Mutations in a nanobody directed at a TfoX N-terminal domain

The nanobody covers a largely helical surface of a TfoX N-terminal domain-containing protein from Alphaproteobacteria. One part is the first helix, where nonpolar side chains lie beside charged ones, and the other is a short polar stretch much further along the chain. No binder described here has been made or assayed, and all structures and binding effects are computed.

Target sequence: MSDLMETVLIERTRELIPDDNVEQKKMFGSTCFMVNGNMLICASKRGLMARVGKDQEAEALSKPHATPCRPAGRPMPGFIRVEPEGIESDKDLKSWVDLARNYVCALPPKQAKPRKSKSGKARP

Starting nanobody: QVQLQESGGGLVQAGGSLRLSCAVSGITVSTYYIYWYRQAPGKQRELVAIILPSGKTLYADSAKGRFTISRDNTKNTVYLQMDNLKPEDTAVYYCNASAGDDKYWGQGTQVTVSS

Co-folded model of the target and the binder:
Amino acid sequence: MSDLMETVLIERTRELIPDDNVEQKKMFGSTCFMVNGNMLICASKRGLMARVGKDQEAEALSKPHATPCRPAGRPMPGFIRVEPEGIESDKDLKSWVDLARNYVCALPPKQAKPRKSKSGKARP
Amino acid sequence: QVQLQESGGGLVQAGGSLRLSCAVSGITVSTYYIYWYRQAPGKQRELVAIILPSGKTLYADSAKGRFTISRDNTKNTVYLQMDNLKPEDTAVYYCNASAGDDKYWGQGTQVTVSS
């Protein structure tokens, strides 16, 4: 897909995420949407990567244009690659956003509050 | 019935301007993603500009600084102002309206830019 089509996908995805605490990060040629420090969805010229969790993986894989995420040939359970054809409509894109949110929004926040002083270093 | 009608195409010399219109009936344009695509003979259709329901606009690099997409909600019409036209802008220009499962296409308007 073109650079413009990628930018459109990023904006469409942002508009469909209702959370106010979403952060965008550029990672590995992708724009990744983070909720409480947990990756929700990444968008790129190759389409979408959605974190749906292991329990939803079978449902996710039944959807058109969905494949297991296999970076460098390694399985990445709970992550689904969606080709651009599978997110062409807003209904389809929203269904992926909702599926990912169902799992990710239930995760504990990843970022602990940092302590910058010696005595302020957090204990687990 | 939903209809998208493009107009405003034609023959223009390089450096000139055209304004394309996409008049829409049967849906409310402000609730749809409105795309302008173009297709030159023998080439793949390419996205040129988009206006989102929020009103945000995005452009292909080939169009930035020369083309402006806008929307008039009272006329239910979307425009593509094309300035400083070049021969490589010669194509059939299509508008598309998309939301949810709905995708609607116009029939296109020819733009021909002579050197």
């Amino acid at each position: 897909m073109s650079d413009l089509m990628e930018t459109v996908l990023i904006e469409r995805t942002r508009e469909l995420i209702p959370d106010d605490n979403v952060e965008q990060k550029k990672m590995f040629g992708s724009t990744c949407f983070m909720v409480n420090g947990n990756m929700l969805i990444c968008a790129s010229k190759r389409g979408l990567m959605a974190r749906v969790g292991k329990d939803q993986e079978a449902e996710a894989l039944s959807k058109p244009h969905a494949t297991p995420c296999r970076p460098a040939g390694r399985p990445m359970p709970g992550f689904i690659r969606v080709e651009p054809e599978g997110i062409e409509s807003d209904k389809d894109l929203k269904s992926w956003v909702d599926l990912a949110r169902n799992y990710v929004c239930a995760l504990p926040p990843k970022q602990a509050k940092p302590r910058k002083s010696k005595s302020g270093k957090a204990r687990p | 019935q939903v209809q998208l009608q493009e107009s405003g195409g034609g023959l223009v010399q390089a450096g000139g301007s055209l304004r394309l219109s996409c008049a829409v009936s049967g849906i409310t344009v402000s609730t749809y993603y409105i795309y302008w695509y173009r297709q030159a003979p023998g080439k793949q259709r390419e996205l040129v500009a988009i206006i989102l329901p929020s009103g945000k606009t995005l452009y292909a690099d080939s169009a930035k600084g020369r083309f402006t997409i806008s929307r008039d909600n009272t006329k239910n019409t979307v425009y593509l102002q094309m300035d400083n036209l070049k021969p490589e802008d010669t194509a059939v220009y299509y508008c598309n309206a998309s939301a949810g499962d709905d995708k609607y296409w116009g029939q296109g308007t020819q733009v021909t830019v002579s050197s």

Residues are numbered sequentially along each chain, without an antibody numbering scheme. In the starting model, the binder's framework and CDR2 lie along the target helix from Leu4 to Glu15, CDR3 meets target Glu88 to Lys91, and Tyr33 of CDR1 reaches both regions. Each step is compared with the parent sequence, the best design up to that point.

Once Tyr33 to Val, Ser54 to Asn and Tyr59 to Val are introduced together, binding is expected to fall sharply. In the parent, Tyr33 rests against target Arg12 and Asp90, both Tyr33 and CDR2 Ser54 hydrogen-bond to target Glu15, and CDR2 Tyr59 only grazes target Leu4. The variant cannot be placed reliably on the target. Valine lacks tyrosine's reach and hydroxyl, which may matter, but the three effects cannot be separated.

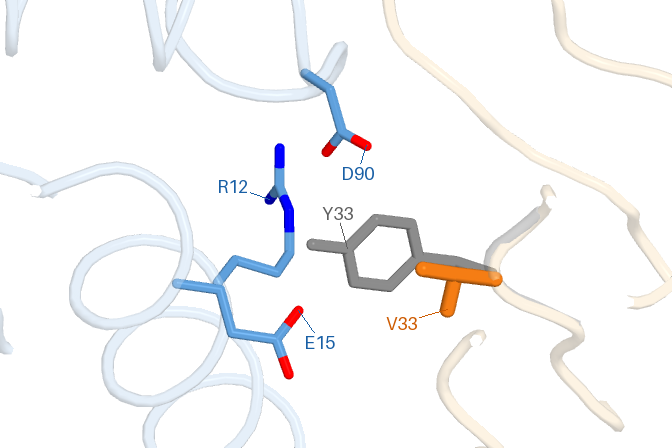
Tyr33 to Val, laid onto the earlier design's pose near target Arg12, Glu15 and Asp90, with the old side chain gray, the new one orange and target residues blue. Each close-up shows one of several predicted models, with close polar atoms joined by dashes; a bond that most other predictions lack is treated as absent in the text.

The next step assesses Gly100 to Asp in CDR3, and the binder is predicted to underperform the parent. The glycine lightly brushes target Ser89, Asp90 and Lys91, whereas the variant has no dependable binding mode. A carboxylate near target Asp90 could be unfavorable in this setting, though no contacts are available to confirm it.

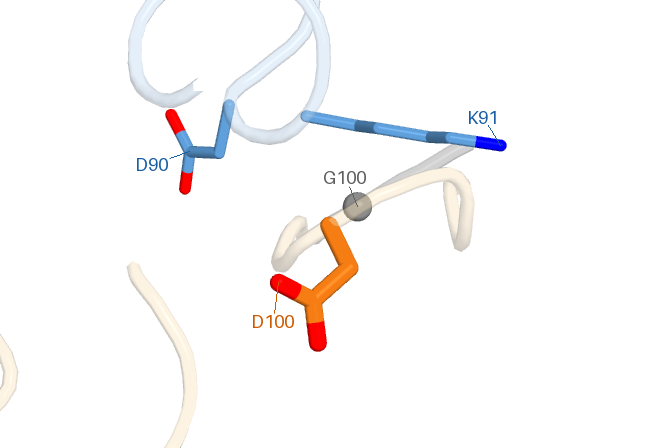
Gly100 to Asp, with target Asp90 and Lys91.

Ile50 to Met, in CDR2, seems to help modelled binding greatly. Both side chains pack against target Val8, but elsewhere Tyr33 now leans on target Glu15, the Ser54 backbone hydrogen-bonds to that glutamate, and Gly100 gains a backbone hydrogen bond with target Lys91. Flexible, unbranched methionine may let the surrounding loops settle closer. This variant becomes the parent sequence.

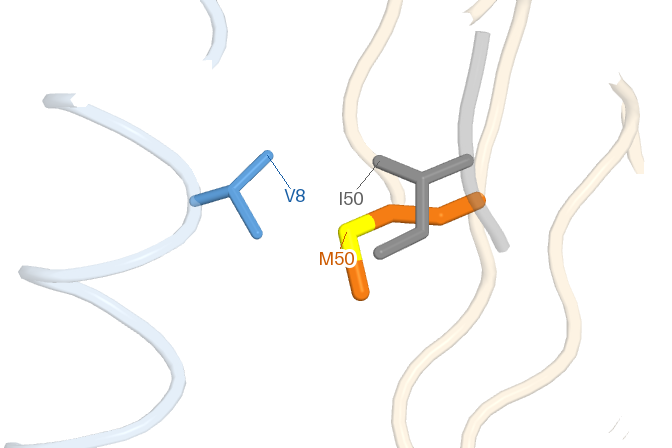
Ile50 to Met, with target Val8.

With Asp101 to Ala in CDR3, predicted binding suffers badly. The aspartate lies against target Lys91 and forms a salt bridge with it, and the alanine variant yields no trustworthy complex. A methyl group offers neither the charge nor the same contact surface, which suggests that this pairing helps hold CDR3 in place.

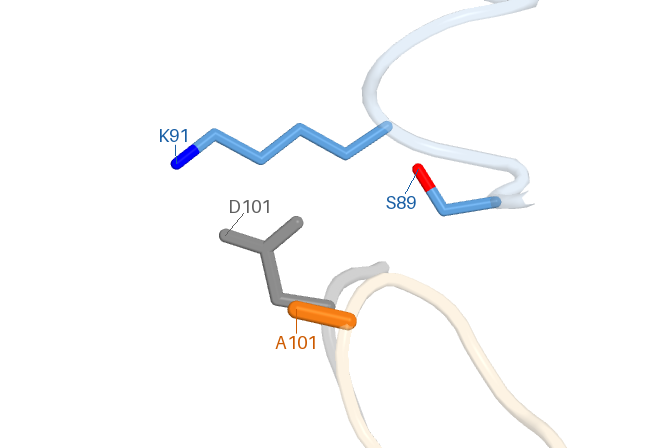
Asp101 to Ala, with target Ser89 and Lys91.

For the variant combining Tyr33 to Lys, Leu52 to Phe and Gly100 to Asp, computed binding improves. Lys33 keeps the tyrosine's packing on target Arg12, despite their like charges, and forms a salt bridge with target Asp90, but no longer packs on Glu15. In CDR2, Phe52 covers target Glu11 and Glu15 as leucine did. Asp100 keeps the backbone hydrogen bond to Asp90 and drops the one to Lys91. Ser54 also loses its bonds to Glu15, and Leu58 its contact with Glu11.

The new salt bridge is a plausible source of the gain, although this step cannot assign credit. All three mutations enter the parent sequence, including the aspartate that was unfavorable alone in the starting design.

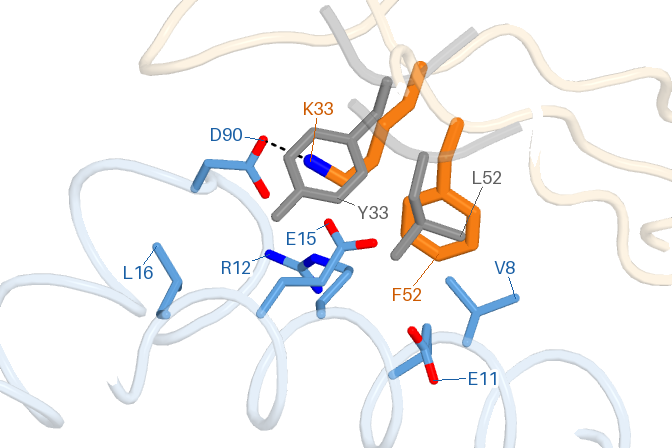
Tyr33 to Lys and Leu52 to Phe, with target residues including Glu11, Arg12, Glu15 and Asp90.

In the variant carrying Pro53 to Ile, Asp100 to Gly and Lys103 to Asn, predicted affinity is far below the parent's. Position 53 in CDR2 makes no lasting contact with either side chain. Gly100 only skims the target where aspartate had a backbone hydrogen bond, and neutral Asn103 in CDR3 cannot maintain the salt bridge to target Glu88. Binder Lys56 also stops packing on target Glu11. Any of these losses could contribute.

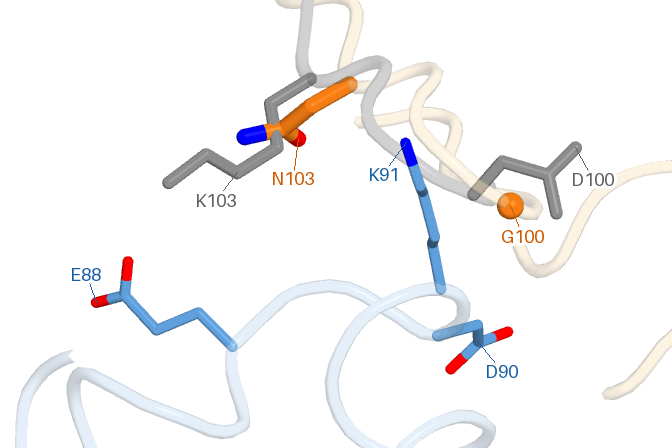
Asp100 to Gly and Lys103 to Asn, with target Glu88, Asp90 and Lys91.

Once Phe52 to Ser, Asp100 to Leu and Asp101 to His are made, binding is expected to decrease. Small Ser52 leaves target Glu11 and Glu15, and His101 gives up the salt bridge to target Lys91, retaining only marginal contact. Leu100 packs on target Asp90 and Lys94, and its backbone bonds to Lys91 instead of Asp90. Binder Lys33 leaves Arg12 and Asp90 to pair with Glu15, while Met50 loses target Val8. The new contacts apparently fail to repay these losses.

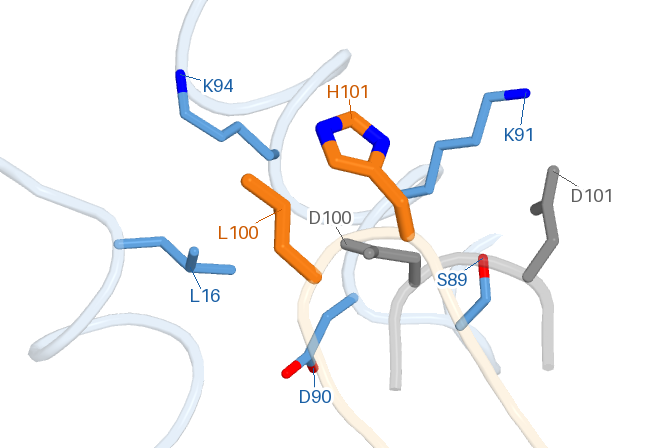
Asp100 to Leu and Asp101 to His, with target residues including Asp90, Lys91 and Lys94.

When Lys56 to His, Tyr59 to Arg and Asp101 to Trp are assessed together, the modelled binder falls well short of the parent. In CDR2, His56 scarcely reaches target Glu11, where lysine packed and made a salt bridge, and Arg59 stays as peripheral to target Leu4 as tyrosine was. Trp101 lies against target Lys91 and Asp92 but cannot pair with the lysine's charge. Added bulk seems a poor substitute for the lost ion pairs, though the individual costs are unresolved.

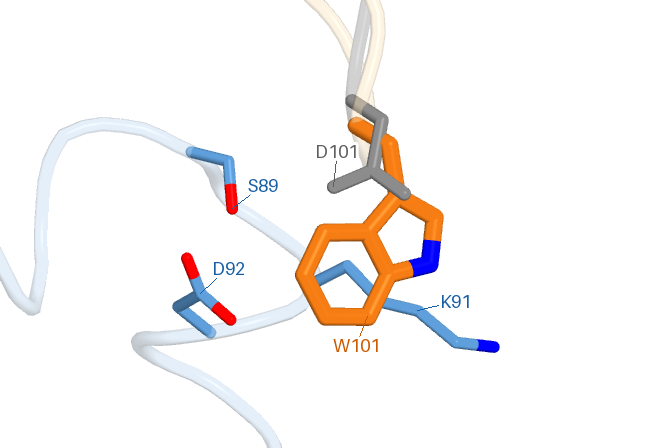
Asp101 to Trp, with target Ser89, Lys91 and Asp92.

The CDR3 combination of Ala99 to Thr, Asp100 to Leu and Asp101 to Phe seems to hurt predicted binding. Position 99 remains at the fringe of target Asp90. Leu100 trades a backbone hydrogen bond for packing on target Asp90 and Lys94, and Phe101 disengages from Lys91. Binder Lys33 gains a salt bridge to target Glu15 and framework Ala60 meets target Leu4, but Lys33 stops packing on Arg12 and Met50 on Val8. A greasier loop appears to shift the interface without benefit.

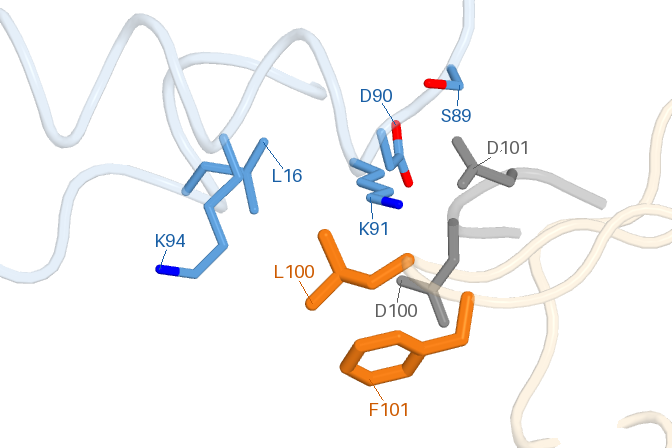
Asp100 to Leu and Asp101 to Phe, with target residues including Asp90, Lys91 and Lys94.

With Lys33 to Trp, computed binding suffers heavily. Lysine runs along target Arg12 and pairs with Asp90, whereas the tryptophan variant has no well-defined position on the target. The indole is uncharged and may also be too bulky for this site.

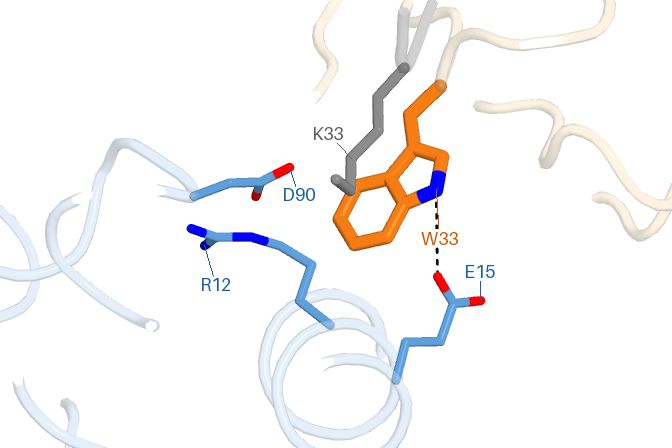
Lys33 to Trp, with target Arg12, Glu15 and Asp90.

For Lys33 to Tyr, which restores the starting residue, binding probably deteriorates by a wide margin in the model. Tyrosine packs on target Arg12 and Asp90 and offers the latter a hydrogen bond in place of the salt bridge. This single reversion shows that lysine is preferred in this parent, presumably because pairing with Asp90 outweighs repulsion from Arg12.

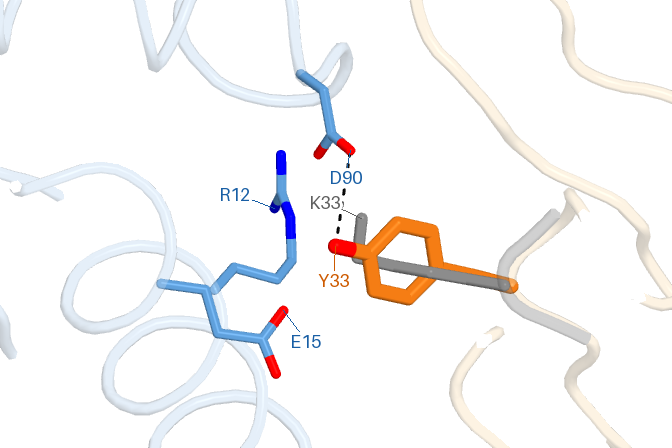
Lys33 to Tyr, with target Arg12, Glu15 and Asp90.

In the Ala99 to Gly variant, predicted affinity increases. Both residues make only glancing contact with target Asp90, and neighboring Asp100 now sits close to that like charge, so the contacts do not explain the gain. Glycine may allow CDR3 a more comfortable backbone conformation. The mutation is carried into the parent sequence.

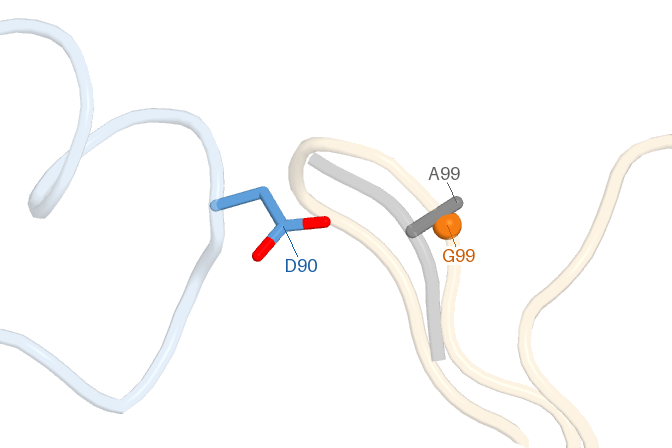
Ala99 to Gly, with target Asp90.

Once Lys103 to Tyr is introduced, binding is expected to drop steeply. The salt bridge to target Glu88 disappears, and the ring finds no stable partner. Together with the earlier asparagine variant, this suggests that the position needs a positive charge within reach of the glutamate.

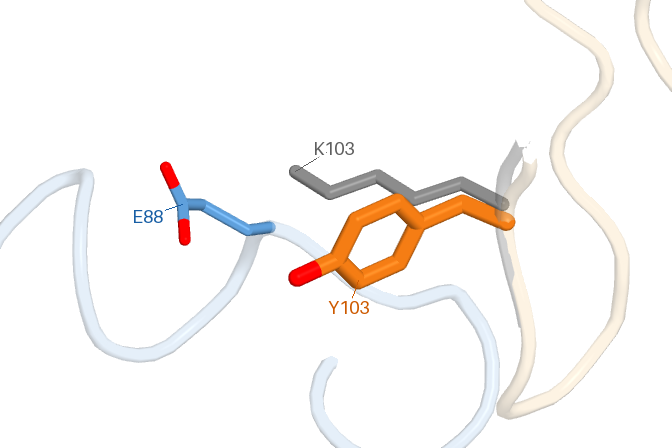
Lys103 to Tyr, with target Glu88.

Assessed with Met50 to Tyr, Asp100 to Pro and Asp101 to Arg, the binder is predicted to perform far worse than the parent. The original residues pack on target Val8, bond to the backbone of Asp90 and Lys91, and pack on Lys91, respectively, but the variant gives no credible docked structure. Tyrosine may crowd Val8, proline has no amide hydrogen to donate, and arginine may repel Lys91. Which matters most is unknown.

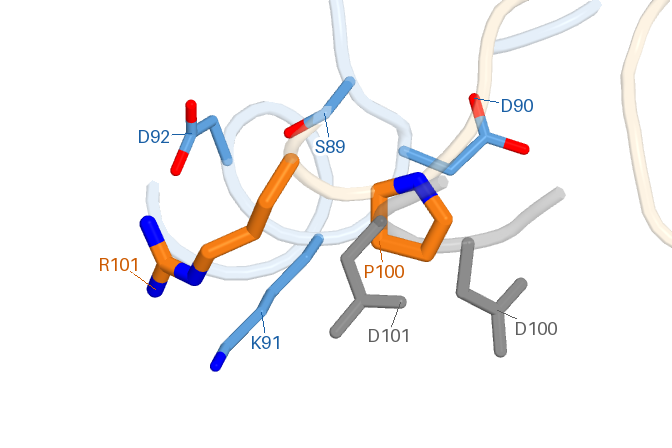
Asp100 to Pro and Asp101 to Arg, with target Ser89, Asp90, Lys91 and Asp92.

Lys56 to Leu seems neutral for modelled binding, and the parent is retained. Leucine preserves the packing on target Glu11 while removing both the salt bridge to it and the like-charge approach to target Arg14. The lost attraction and the relieved repulsion may roughly cancel.

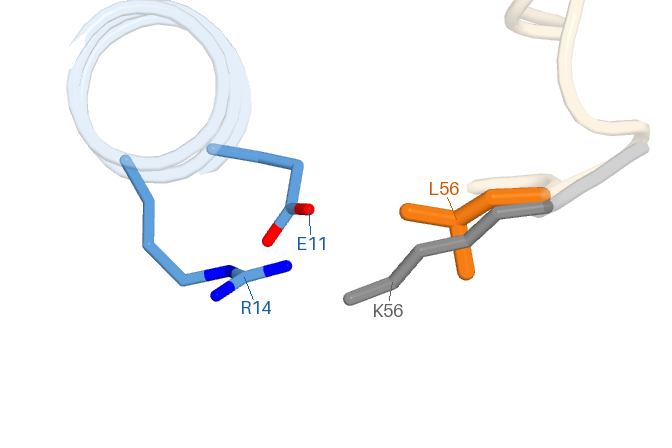
Lys56 to Leu, with target Glu11 and Arg14.

With Asp100 to Glu, predicted binding is essentially unaffected, so aspartate stays. Glutamate keeps the backbone hydrogen bonds to target Asp90 and Lys91, adds packing on Lys91 and avoids the close approach to Asp90's charge. That these changes bring no clear gain suggests the shared backbone bonds matter more than the length of the acid.

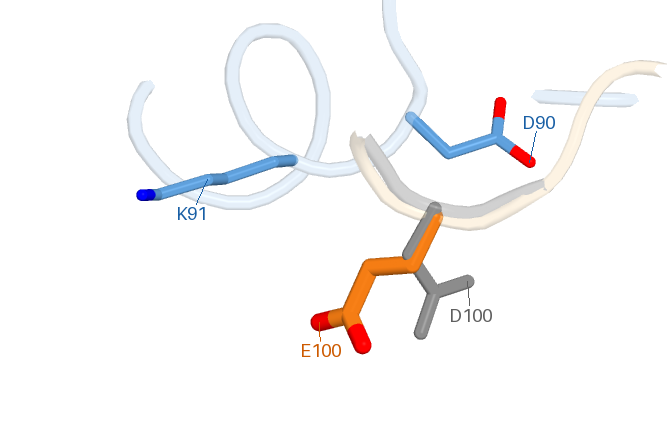
Asp100 to Glu, with target Asp90 and Lys91.

For Tyr35 to Asn in CDR1, computed binding deteriorates markedly. The ring packs on target Val8, while the shorter, polar asparagine makes no persistent contact. Ser54 regains a hydrogen bond to target Glu15, Leu58 returns to Glu11 and Lys56 moves away from Arg14, but Lys33 comes near the like charge of Arg12. Losing the aromatic cover on Val8 is the likely cost.

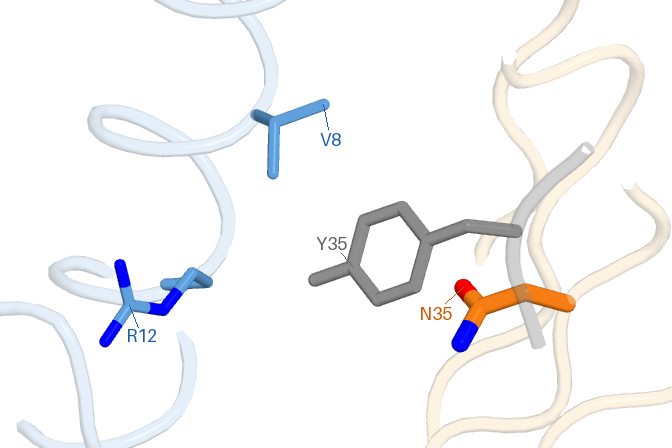
Tyr35 to Asn, with target Val8 and Arg12.

The best design overall carries Tyr33 to Lys, Ile50 to Met, Leu52 to Phe, Ala99 to Gly and Gly100 to Asp. It has a confidently modelled interface and is predicted to bind far better than the starting nanobody.

Final nanobody: QVQLQESGGGLVQAGGSLRLSCAVSGITVSTYKIYWYRQAPGKQRELVAMIFPSGKTLYADSAKGRFTISRDNTKNTVYLQMDNLKPEDTAVYYCNASGDDDKYWGQGTQVTVSS

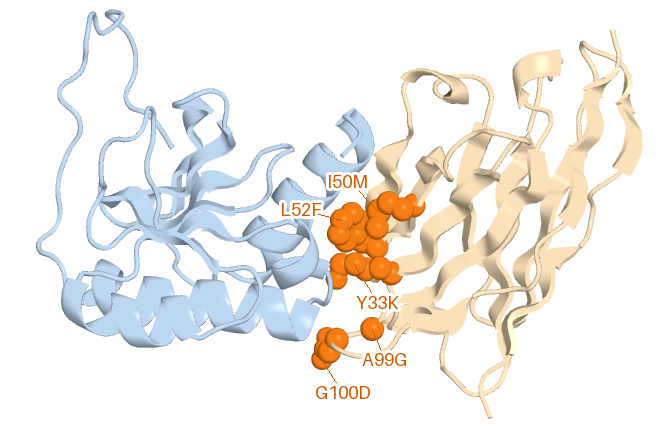
The whole final complex, with the target pale blue, the binder pale orange and the side chains that differ from the start as orange spheres.

The predictions favor a binder that covers the first helix with nonpolar side chains and meets the Glu88 to Lys91 stretch with charge and backbone hydrogen bonds. Target Val8 is best served by aromatic Tyr35 and flexible Met50. Leu47, Leu58 and Phe52 extend the packing along the helix, although none was tested alone, and position 56 accepts lysine or leucine against target Glu11. On the polar side, the models favor Lys33 for target Asp90, Lys103 for Glu88 and Asp101 beside Lys91, even though that last pair shows only packing in the final structure. Glycine is preferred at 99, and either acid serves at 100 in the final background. The predictions argue against aromatic replacements for Lys33 or Lys103, a small polar residue at 35, and giving up the aspartate at 101.